Interviewer: Which surface does this antibody Fv cover? Its target is a polymerase beta nucleotidyltransferase domain-containing protein from an unclassified Fibrobacter.

Target sequence: MINIPEKLQQQIVQFAKKCELSRVVLFGSRARGTNRDRSDVDLAVFGKNVSDFQYMLEDEADSLLSFDVIDMGTVVSQKLKQNIEREGECLYAEV

Starting Fv: VH: QVQLVQSGAEVKKPGASVKVSCKAFGYTFTKYFMHWVRQAPGQGLEWVGWINPSNGDTNYAQKFQGRVTMTRDTSISTAYMELSRLRSDDTAVYYCARDSLTSGALAIWGQGTMVTVSS VL: DIQMTQSPSSVSASVGDRVTIACRASESIYNFLNWYQQRPGKAPQLLIYAADSLESGVPSRFSGSGSGTDFTLTINSLQPEDFATYYCQQNLRTPVTFGGGTKLEIK

The two are predicted to dock like this:
Amino acid sequence: MINIPEKLQQQIVQFAKKCELSRVVLFGSRARGTNRDRSDVDLAVFGKNVSDFQYMLEDEADSLLSFDVIDMGTVVSQKLKQNIEREGECLYAEV
Amino acid sequence: QVQLVQSGAEVKKPGASVKVSCKAFGYTFTKYFMHWVRQAPGQGLEWVGWINPSNGDTNYAQKFQGRVTMTRDTSISTAYMELSRLRSDDTAVYYCARDSLTSGALAIWGQGTMVTVSS
Amino acid sequence: DIQMTQSPSSVSASVGDRVTIACRASESIYNFLNWYQQRPGKAPQLLIYAADSLESGVPSRFSGSGSGTDFTLTINSLQPEDFATYYCQQNLRTPVTFGGGTKLEIK
């Protein structure tokens, strides 16, 4: 389930392409469909320009929502990986 | 039990087409991308492309562009790869392989389908 | 396209040996490097993802290391069942590309 505004989803995809990310996965309550209206947008991201992507989200996204961006190229707990694998929804992938 | 089961071996003449199927079991078919990878006899692995089963989007390696078509039928959890205008150097085992959300690595593989192209 | 160069192309070793296999990318792929094992007549199986993360069910004698362009698969205390061909693979960008493979023969 992808419980984020469609316009925001389109922006996330545009930012991911501009930053040459390989994959963006929505997880957490908005992927489970259990979010509140103001719940964070939890994103697991893959690629080389994750910092640029995070800055672009915070600076240019047309949204009052907060973003929790996890760089999957760093050390990530096995429990978090398992949760993302179980509940995640792919928003963008090149690979 | 997560599993990919492919259609049986095919023997084709040059110029024909082949369509290989890959049926998914034990997971939500539309959640993961399906890749196709081939291996000529005695050779290494070669990526053909992927399909996103949720929307039908595809990405093909350039050498196959124009000859390969990847499709799916979500009602039976099955992916397909069709390769047209076959030639002898298309002789290979064709694998389907499912990715992983947290790595994109090819975690689950089908058993392979041998396609032989001979005159 | 990102080219993956694997060496050696073949190696012969004894049970109990430590074997290393190298893989080099033509440009930085960060940690987007995976290793597969293929036993004769079988489909490949994922061993290691993200350069150094062991796939579930893979014996701990397998390990991966490296980042950027240079990567290594290590098999400690080689076992008879490790007779196989090993492939590295980048998944940073399409087209997805594999190394040429390393055939491991056990003596």
């Amino acid at each position: 389930m992808i419980n984020i505004p469609e316009k925001l989803q389109q922006q996330i995809v545009q930012f991911a392409k501009k930053c040459e990310l390989s994959r963006v996965v929505l997880f957490g309550s908005r992927a489970r469909g259990t979010n509140r209206d103001r719940s964070d947008v939890d994103l697991a991201v893959f690629g080389k320009n994750v910092s640029d992507f995070q800055y672009m989200l915070e600076d240019e996204a047309d949204s009052l929502l907060s973003f929790d961006v996890i760089d999957m190229g760093t050390v990530v707990s096995q429990k978090l990986k398992q949760n993302i694998e179980r509940e995640g929804e792919c928003l963008y992938a090149e690979v | 039990q997560v599993q990919l089961v492919q259609s049986g071996a095919e023997v084709k003449k040059p110029g024909a087409s082949v369509k290989v199927s890959c049926k998914a079991f034990g997971y939500t078919f539309t959640k993961y991308f399906m890749h196709w990878v081939r291996q000529a006899p005695g050779q290494g692995l070669e990526w053909v492309g992927w399909i996103n089963p949720s929307n039908g989007d595809t990405n093909y390696a350039q050498k196959f562009q124009g000859r390969v078509t990847m499709t799916r039928d979500t009602s039976i959890s099955t992916a397909y790869m069709e390769l047209s205008r076959l030639r002898s150097d298309d002789t290979a085992v064709y694998y389907c392989a499912r990715d992983s959300l947290t790595s994109g690595a090819l975690a689950i593989w089908g058993q392979g389908t041998m396609v032989t192209v001979s005159s | 396209d990102i080219q993956m160069t694997q060496s050696p192309s073949s190696v012969s070793a004894s049970v109990g040996d430590r074997v290393t296999i190298a893989c080099r990318a033509s440009e930085s792929i960060y940690n987007f490097l995976n290793w597969y094992q293929q036993r004769p007549g079988k489909a490949p199986q994922l061993l290691i993802y993200a350069a150094d993360s062991l796939e579930s069910g893979v014996p701990s004698r397998f390990s991966g290391s490296g980042s950027g362009t240079d990567f290594t698969l290590t098999i400690n205390s080689l076992q008879p069942e490790d007779f196989a061909t090993y492939y590295c693979q980048q998944n940073l960008r399409t087209p997805v590309t594999f190394g040429g493979g390393t055939k491991l023969e056990i003596k």

Designer: It covers a helix carrying K81, I84 and E85, strands carrying R23, F46 and A93, and loops around K48, G73 and the terminal E94 and V95. Target residues have no prefix, while H: and L: mark the binder's heavy and light chains, each numbered sequentially. All structures and outcomes here are computed predictions, with no binding measurements behind them.

Interviewer: Does L:Y49->V weaken or strengthen the predicted grip?

Designer: Neither, the predicted grip is essentially unchanged. This framework tyrosine only grazes Q78 and K81, and valine makes no lasting contact, so there seems little to lose. The parent sequence, meaning the best design so far, stays as it is.

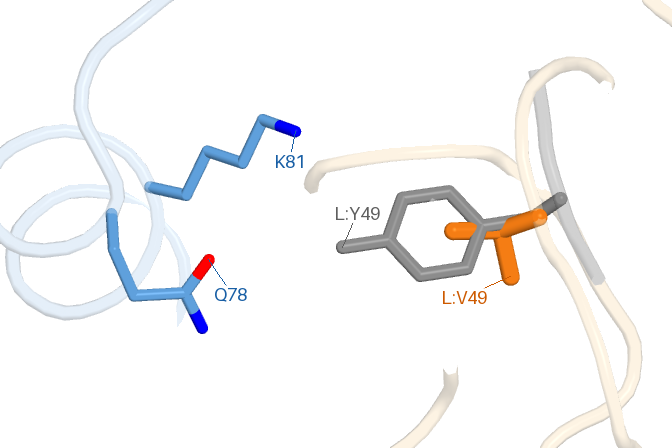
L:Y49->V is shown near Q78 and K81, with the old side chain gray, the new one orange and target residues blue. In every panel, a dashed line is a polar contact in that particular model; the text goes by what most predictions agree on, which may be fewer bonds.

Interviewer: Imagine a variant differing only by H:K31->W. How would its affinity compare?

Designer: Its predicted affinity is far lower. The CDR-H1 lysine hydrogen-bonds to the backbone of E85 and R86, which tryptophan probably cannot reproduce. The variant cannot be placed reliably, so its contacts offer no further explanation.

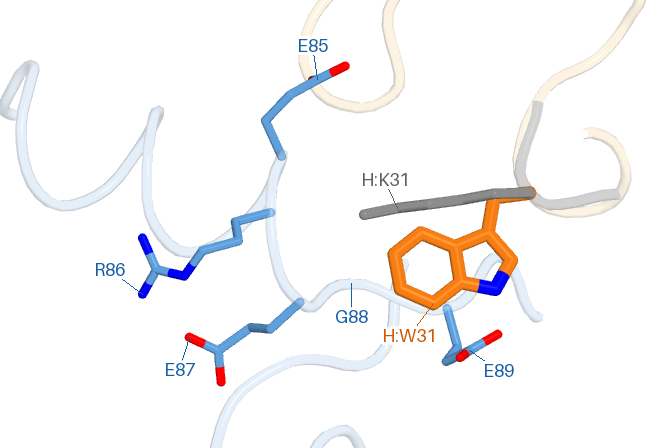
H:K31->W is laid onto the parent's pose beside E85 through E89.

Interviewer: Is it true, as a colleague thinks, that L:V96->N binds more poorly in the predictions?

Designer: Yes, it is predicted to bind far more poorly. This CDR-L3 valine only brushes V95, and the variant's position is uncertain. So light a contact does not explain so large a loss.

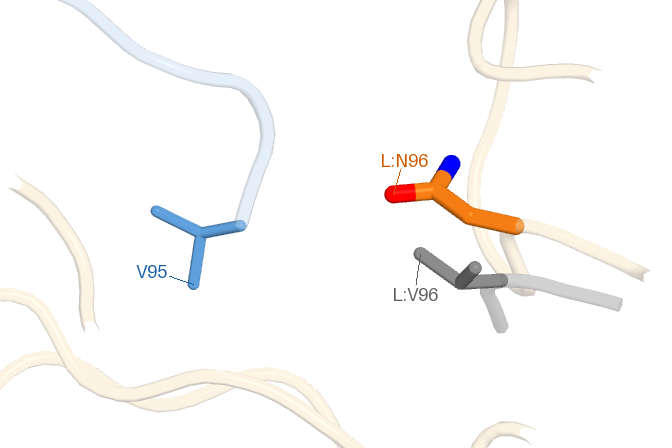
L:V96->N is shown with V95.

Interviewer: What does H:T102->V do to the grip?

Designer: It strengthens the modelled grip and is carried forward. In CDR-H3, threonine rests against M72, K81, I84 and E85, hydrogen-bonding to E85 through both side chain and backbone. Valine keeps the backbone bond and the packing on K81 and E85, while H:S100 loses its bond to E85. A similarly sized nonpolar group apparently suits this spot better than a hydroxyl, which is costly to bury.

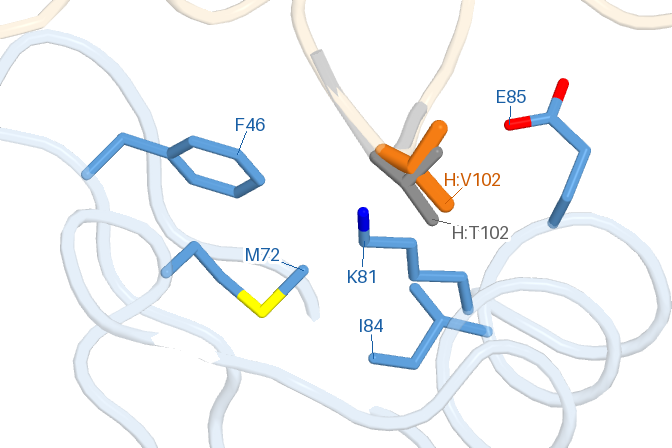
H:T102->V is shown among F46, M72, K81, I84 and E85.

Interviewer: Suppose the new parent sequence takes H:V102->L. How does affinity compare?

Designer: Computed affinity is far lower, so valine stays. Leucine reaches F46, K81 and I84, but the binder shifts. E85 loses its hydrogen bond with H:Y32 and its salt bridge with H:R98, and L:N31 leaves G73. The site seems to favor nonpolar character only in a compact side chain.

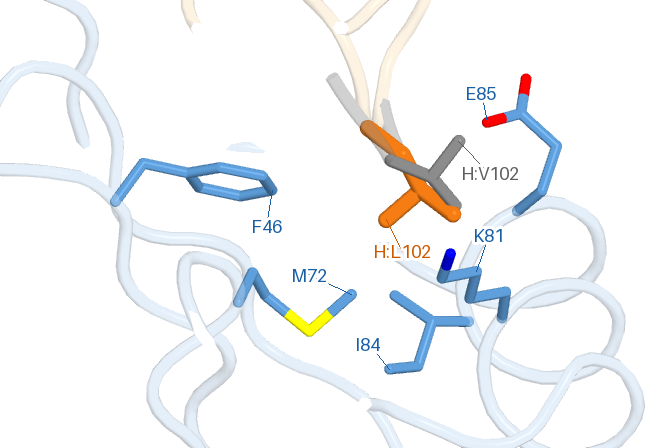
H:V102->L is shown among F46, M72, K81, I84 and E85.

Interviewer: My colleague expects poorer binding from L:T94->A. Is that so?

Designer: No, it is predicted to bind more strongly and joins the parent sequence. This CDR-L3 position gives up its side-chain bond to E94 and its contact with V95, but alanine lies against E94 with a backbone hydrogen bond. H:F33 now meets C90, H:W50 meets V95, and H:N59 bonds to the E94 backbone. L:R93 also no longer sits near the similarly charged K48. The smaller residue may let its neighbors settle better.

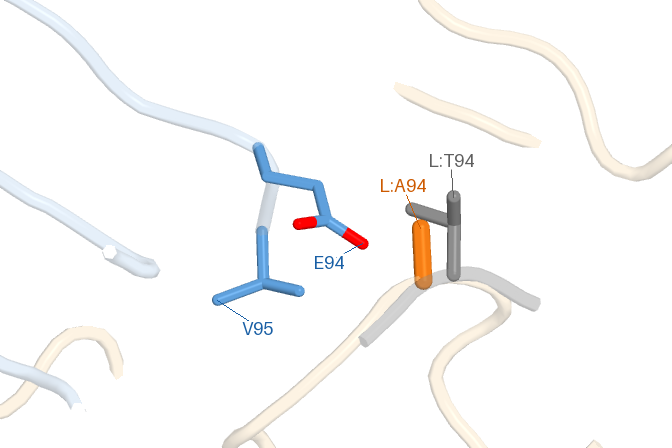
L:T94->A is shown with E94 and V95.

Interviewer: Does L:L92->V loosen or tighten the grip?

Designer: Neither, the computed grip is about the same, and leucine stays. The CDR-L3 leucine sits against G47, whereas valine only skims S22 and V95. That packing on G47 appears to contribute little.

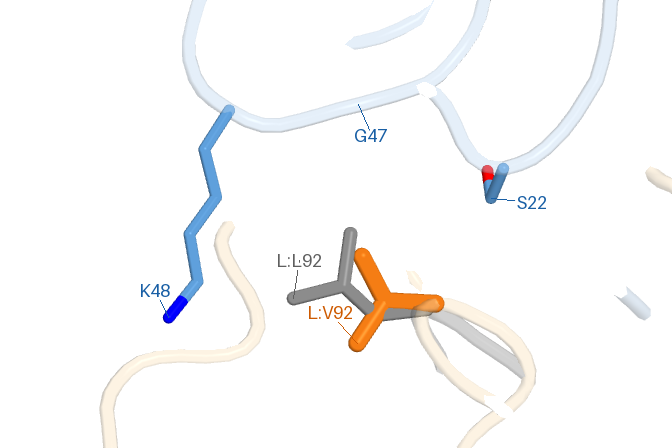
L:L92->V is shown near S22, G47 and K48.

Interviewer: Picture the parent sequence with just L:N31->D. Where would its affinity stand?

Designer: Lower, by prediction. The CDR-L1 asparagine lies against G73, which aspartate hardly reaches. L:F32 loses G73 and L:L92 loses G47, although H:S100 gains a bond to E85 and H:V102 meets I84. A charge may be unwelcome against this glycine, which offers nothing to neutralize it.

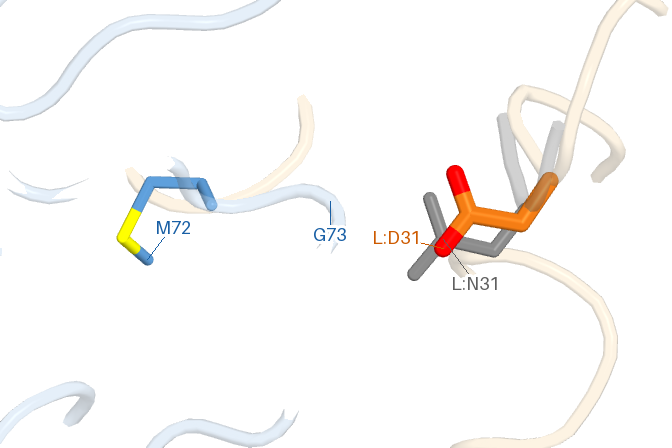
L:N31->D is shown with M72 and G73.

Interviewer: Is my colleague right to expect weaker binding from H:G104->W?

Designer: No, predicted binding is comparable, and glycine stays. This CDR-H3 glycine only grazes R23, while tryptophan presses against R23 and F46. Other contacts appear with A93, I84 and S22, but L:F32 loses G73 and L:S53 loses its bond to K81. The gains and losses may cancel.

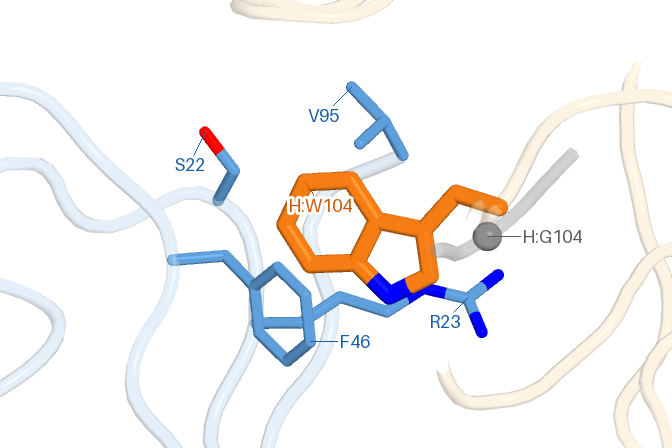
H:G104->W is shown with S22, R23, F46 and V95.

Interviewer: Does L:N31->E weaken or strengthen the hold?

Designer: It weakens the predicted hold. Like aspartate, glutamate keeps only a faint contact with G73, and L:F32 loses that residue too, though L:N91 gains V95. Two acids of different lengths both fall behind asparagine, which suggests that charge matters more than reach.

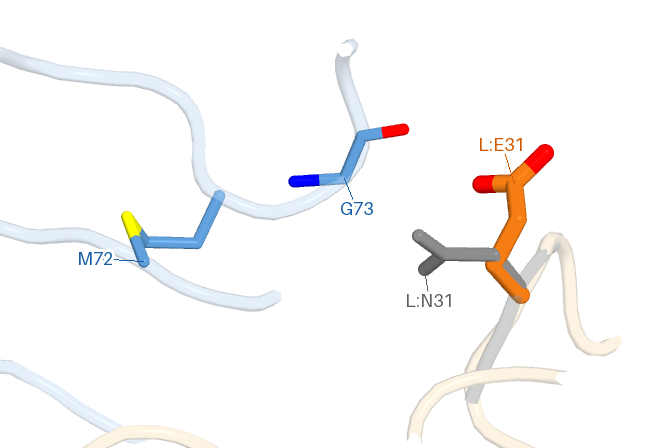
L:N31->E is shown with M72 and G73.

Interviewer: Imagine H:F33->L as the only substitution. How would affinity compare?

Designer: Modelled affinity is higher, and this variant becomes the parent sequence. The CDR-H1 phenylalanine packs against C90 and A93, while leucine only brushes R23, A93 and V95. However, H:W50 gains A93, H:L101 gains V25, and the L:L92 backbone bonds to S22. Removing the ring plausibly leaves room for a better fit elsewhere.

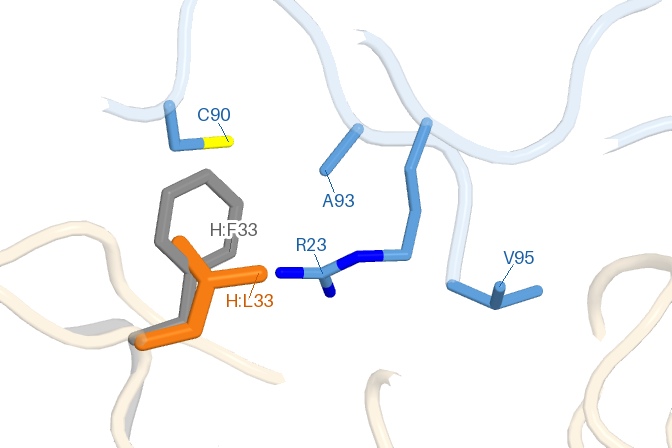
H:F33->L is shown among R23, C90, A93 and V95.

Interviewer: Would H:L101->G bind more poorly, as my colleague expects?

Designer: Yes, far more poorly in the prediction. This CDR-H3 leucine covers V25, E85 and G88, and its backbone bonds to E85. Glycine merely skims R23 and V25. Although H:V102 packs more widely, H:K31 and H:Y32 lose their bonds to E85, and H:S100 loses its bond to R23. Glycine probably both empties the site and loosens the loop.

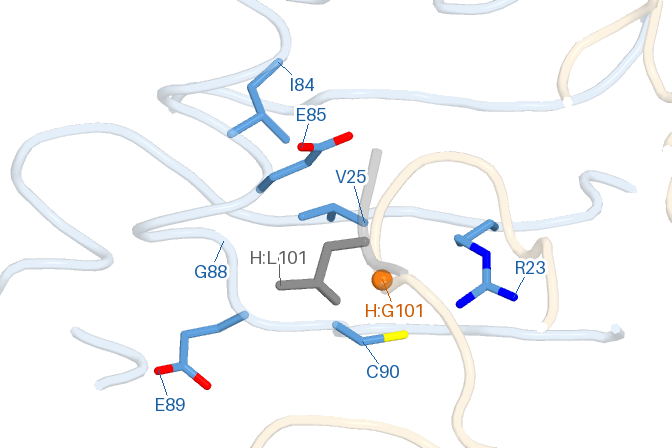
H:L101->G is shown with R23, V25, E85 and G88.

Interviewer: Which way does H:S100->H move the grip?

Designer: It weakens the computed grip. The CDR-H3 serine bonds to R23 through its backbone. Histidine instead lies against E85 and hydrogen-bonds to it, while H:V102 gains I84. The link to R23 may be worth more than another partner for E85.

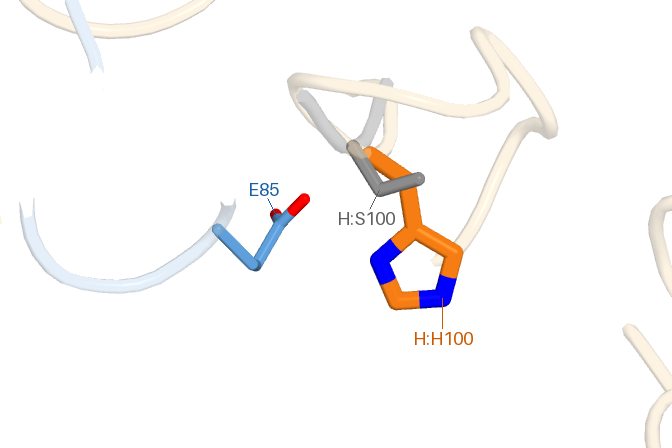
H:S100->H is shown with E85.

Interviewer: Take a variant differing only by H:L101->S. How does its affinity compare?

Designer: Predicted affinity is lower than that of the parent sequence. Serine keeps the backbone bond to E85 and touches I84 and E85, but gives up V25 and G88. H:Y32 gains a bond to the E85 backbone, and H:S100 switches from R23 to E85. Holding on to E85 may explain why serine costs less than glycine, though neither supplies leucine's nonpolar bulk.

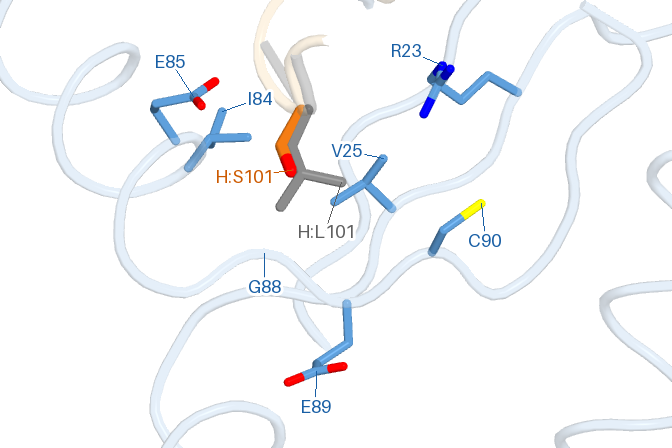
H:L101->S is shown with V25, I84, E85 and G88.

Interviewer: My colleague thinks H:W50->K binds less well. Do the predictions agree?

Designer: Yes, predicted binding is far weaker. The CDR-H2 tryptophan spans A93, E94 and V95 and bonds to the E94 backbone. Lysine keeps that bond but packs only against V95. Neighbors pick up contacts with A93 and V95, yet H:N59 loses its bond to E94, and H:K31 and H:Y32 lose theirs to E85. The broad ring probably supports the target's tail as a flexible, charged chain cannot.

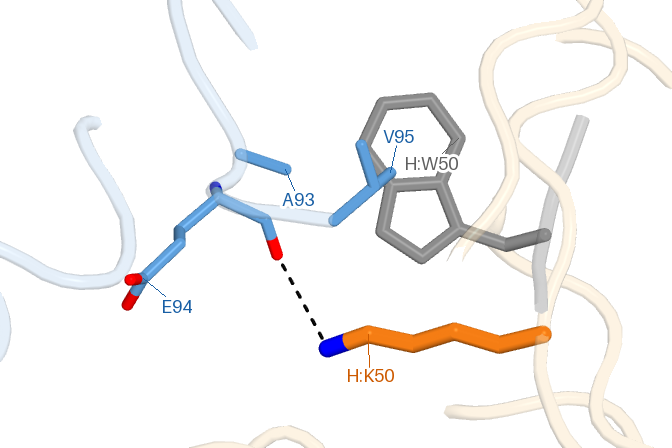
H:W50->K is shown with A93, E94 and V95.

Interviewer: Does L:Y30->I weaken or strengthen the grip?

Designer: It strengthens the predicted grip and is kept. The CDR-L1 tyrosine rests on K48, and isoleucine reaches both K48 and G73. L:F32 gains M72 and H:V102 gains packing on I84 and E85, while H:K31 and H:Y32 lose their bonds to E85. The added packing seems to outweigh those bonds.

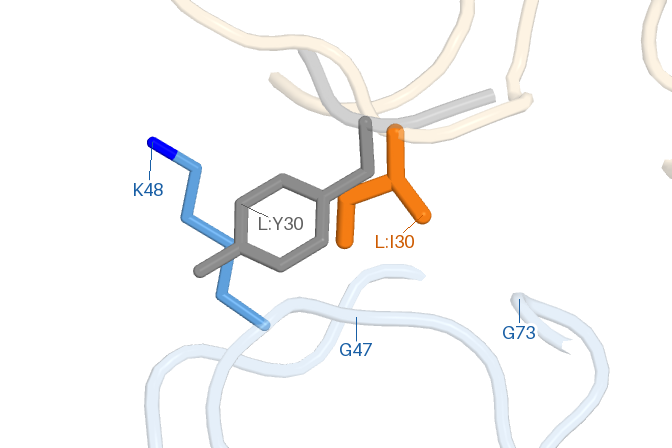
L:Y30->I is shown with G47, K48 and G73.

Interviewer: Which variant ranks highest overall?

Designer: The one combining H:F33->L/H:T102->V/L:Y30->I/L:T94->A. It ranks far above the start in the predictions, and its interface is modelled with confidence.

Its sequence: VH: QVQLVQSGAEVKKPGASVKVSCKAFGYTFTKYLMHWVRQAPGQGLEWVGWINPSNGDTNYAQKFQGRVTMTRDTSISTAYMELSRLRSDDTAVYYCARDSLVSGALAIWGQGTMVTVSS VL: DIQMTQSPSSVSASVGDRVTIACRASESIINFLNWYQQRPGKAPQLLIYAADSLESGVPSRFSGSGSGTDFTLTINSLQPEDFATYYCQQNLRAPVTFGGGTKLEIK

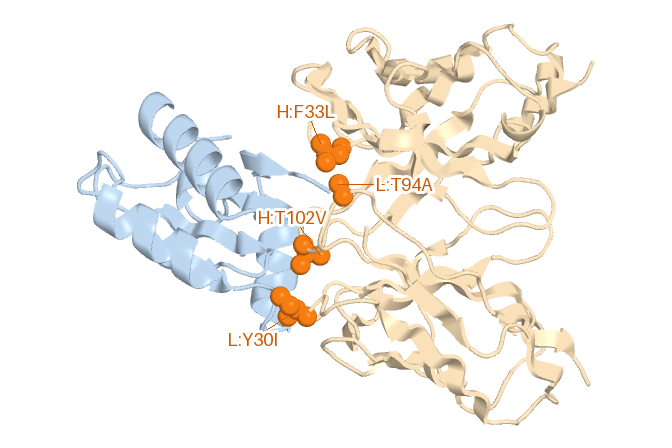
The whole complex is shown with the target pale blue, the binder pale orange and side chains that differ from the start as orange spheres.

Interviewer: What does this target want from a binder?

Designer: The predictions favor nonpolar CDR-H3 residues against the helix, with leucine at H:101 and compact valine at H:102, both bonding to E85 through their backbones. Beside them, R23 takes a salt bridge from H:D99 and a backbone bond from H:S100, while H:K31 bonds to the R86 backbone.

At the target's tail, they favor the broad ring of H:W50, a small L:A94, a nonpolar L:V96, and leucine over phenylalanine at H:33. Along the loops around K48 and G73, they favor isoleucine at L:30 and neutral asparagine at L:31, with L:F32 packing alongside.

They disfavor acids at L:31, leucine at H:102, small residues at H:101, histidine at H:100, tryptophan at H:31, lysine at H:50 and asparagine at L:96. The substitutions at L:49, L:92 and H:104 make little predicted difference. Overall, they favor side chains sized to let neighboring loops fit, even at the cost of a hydrogen bond.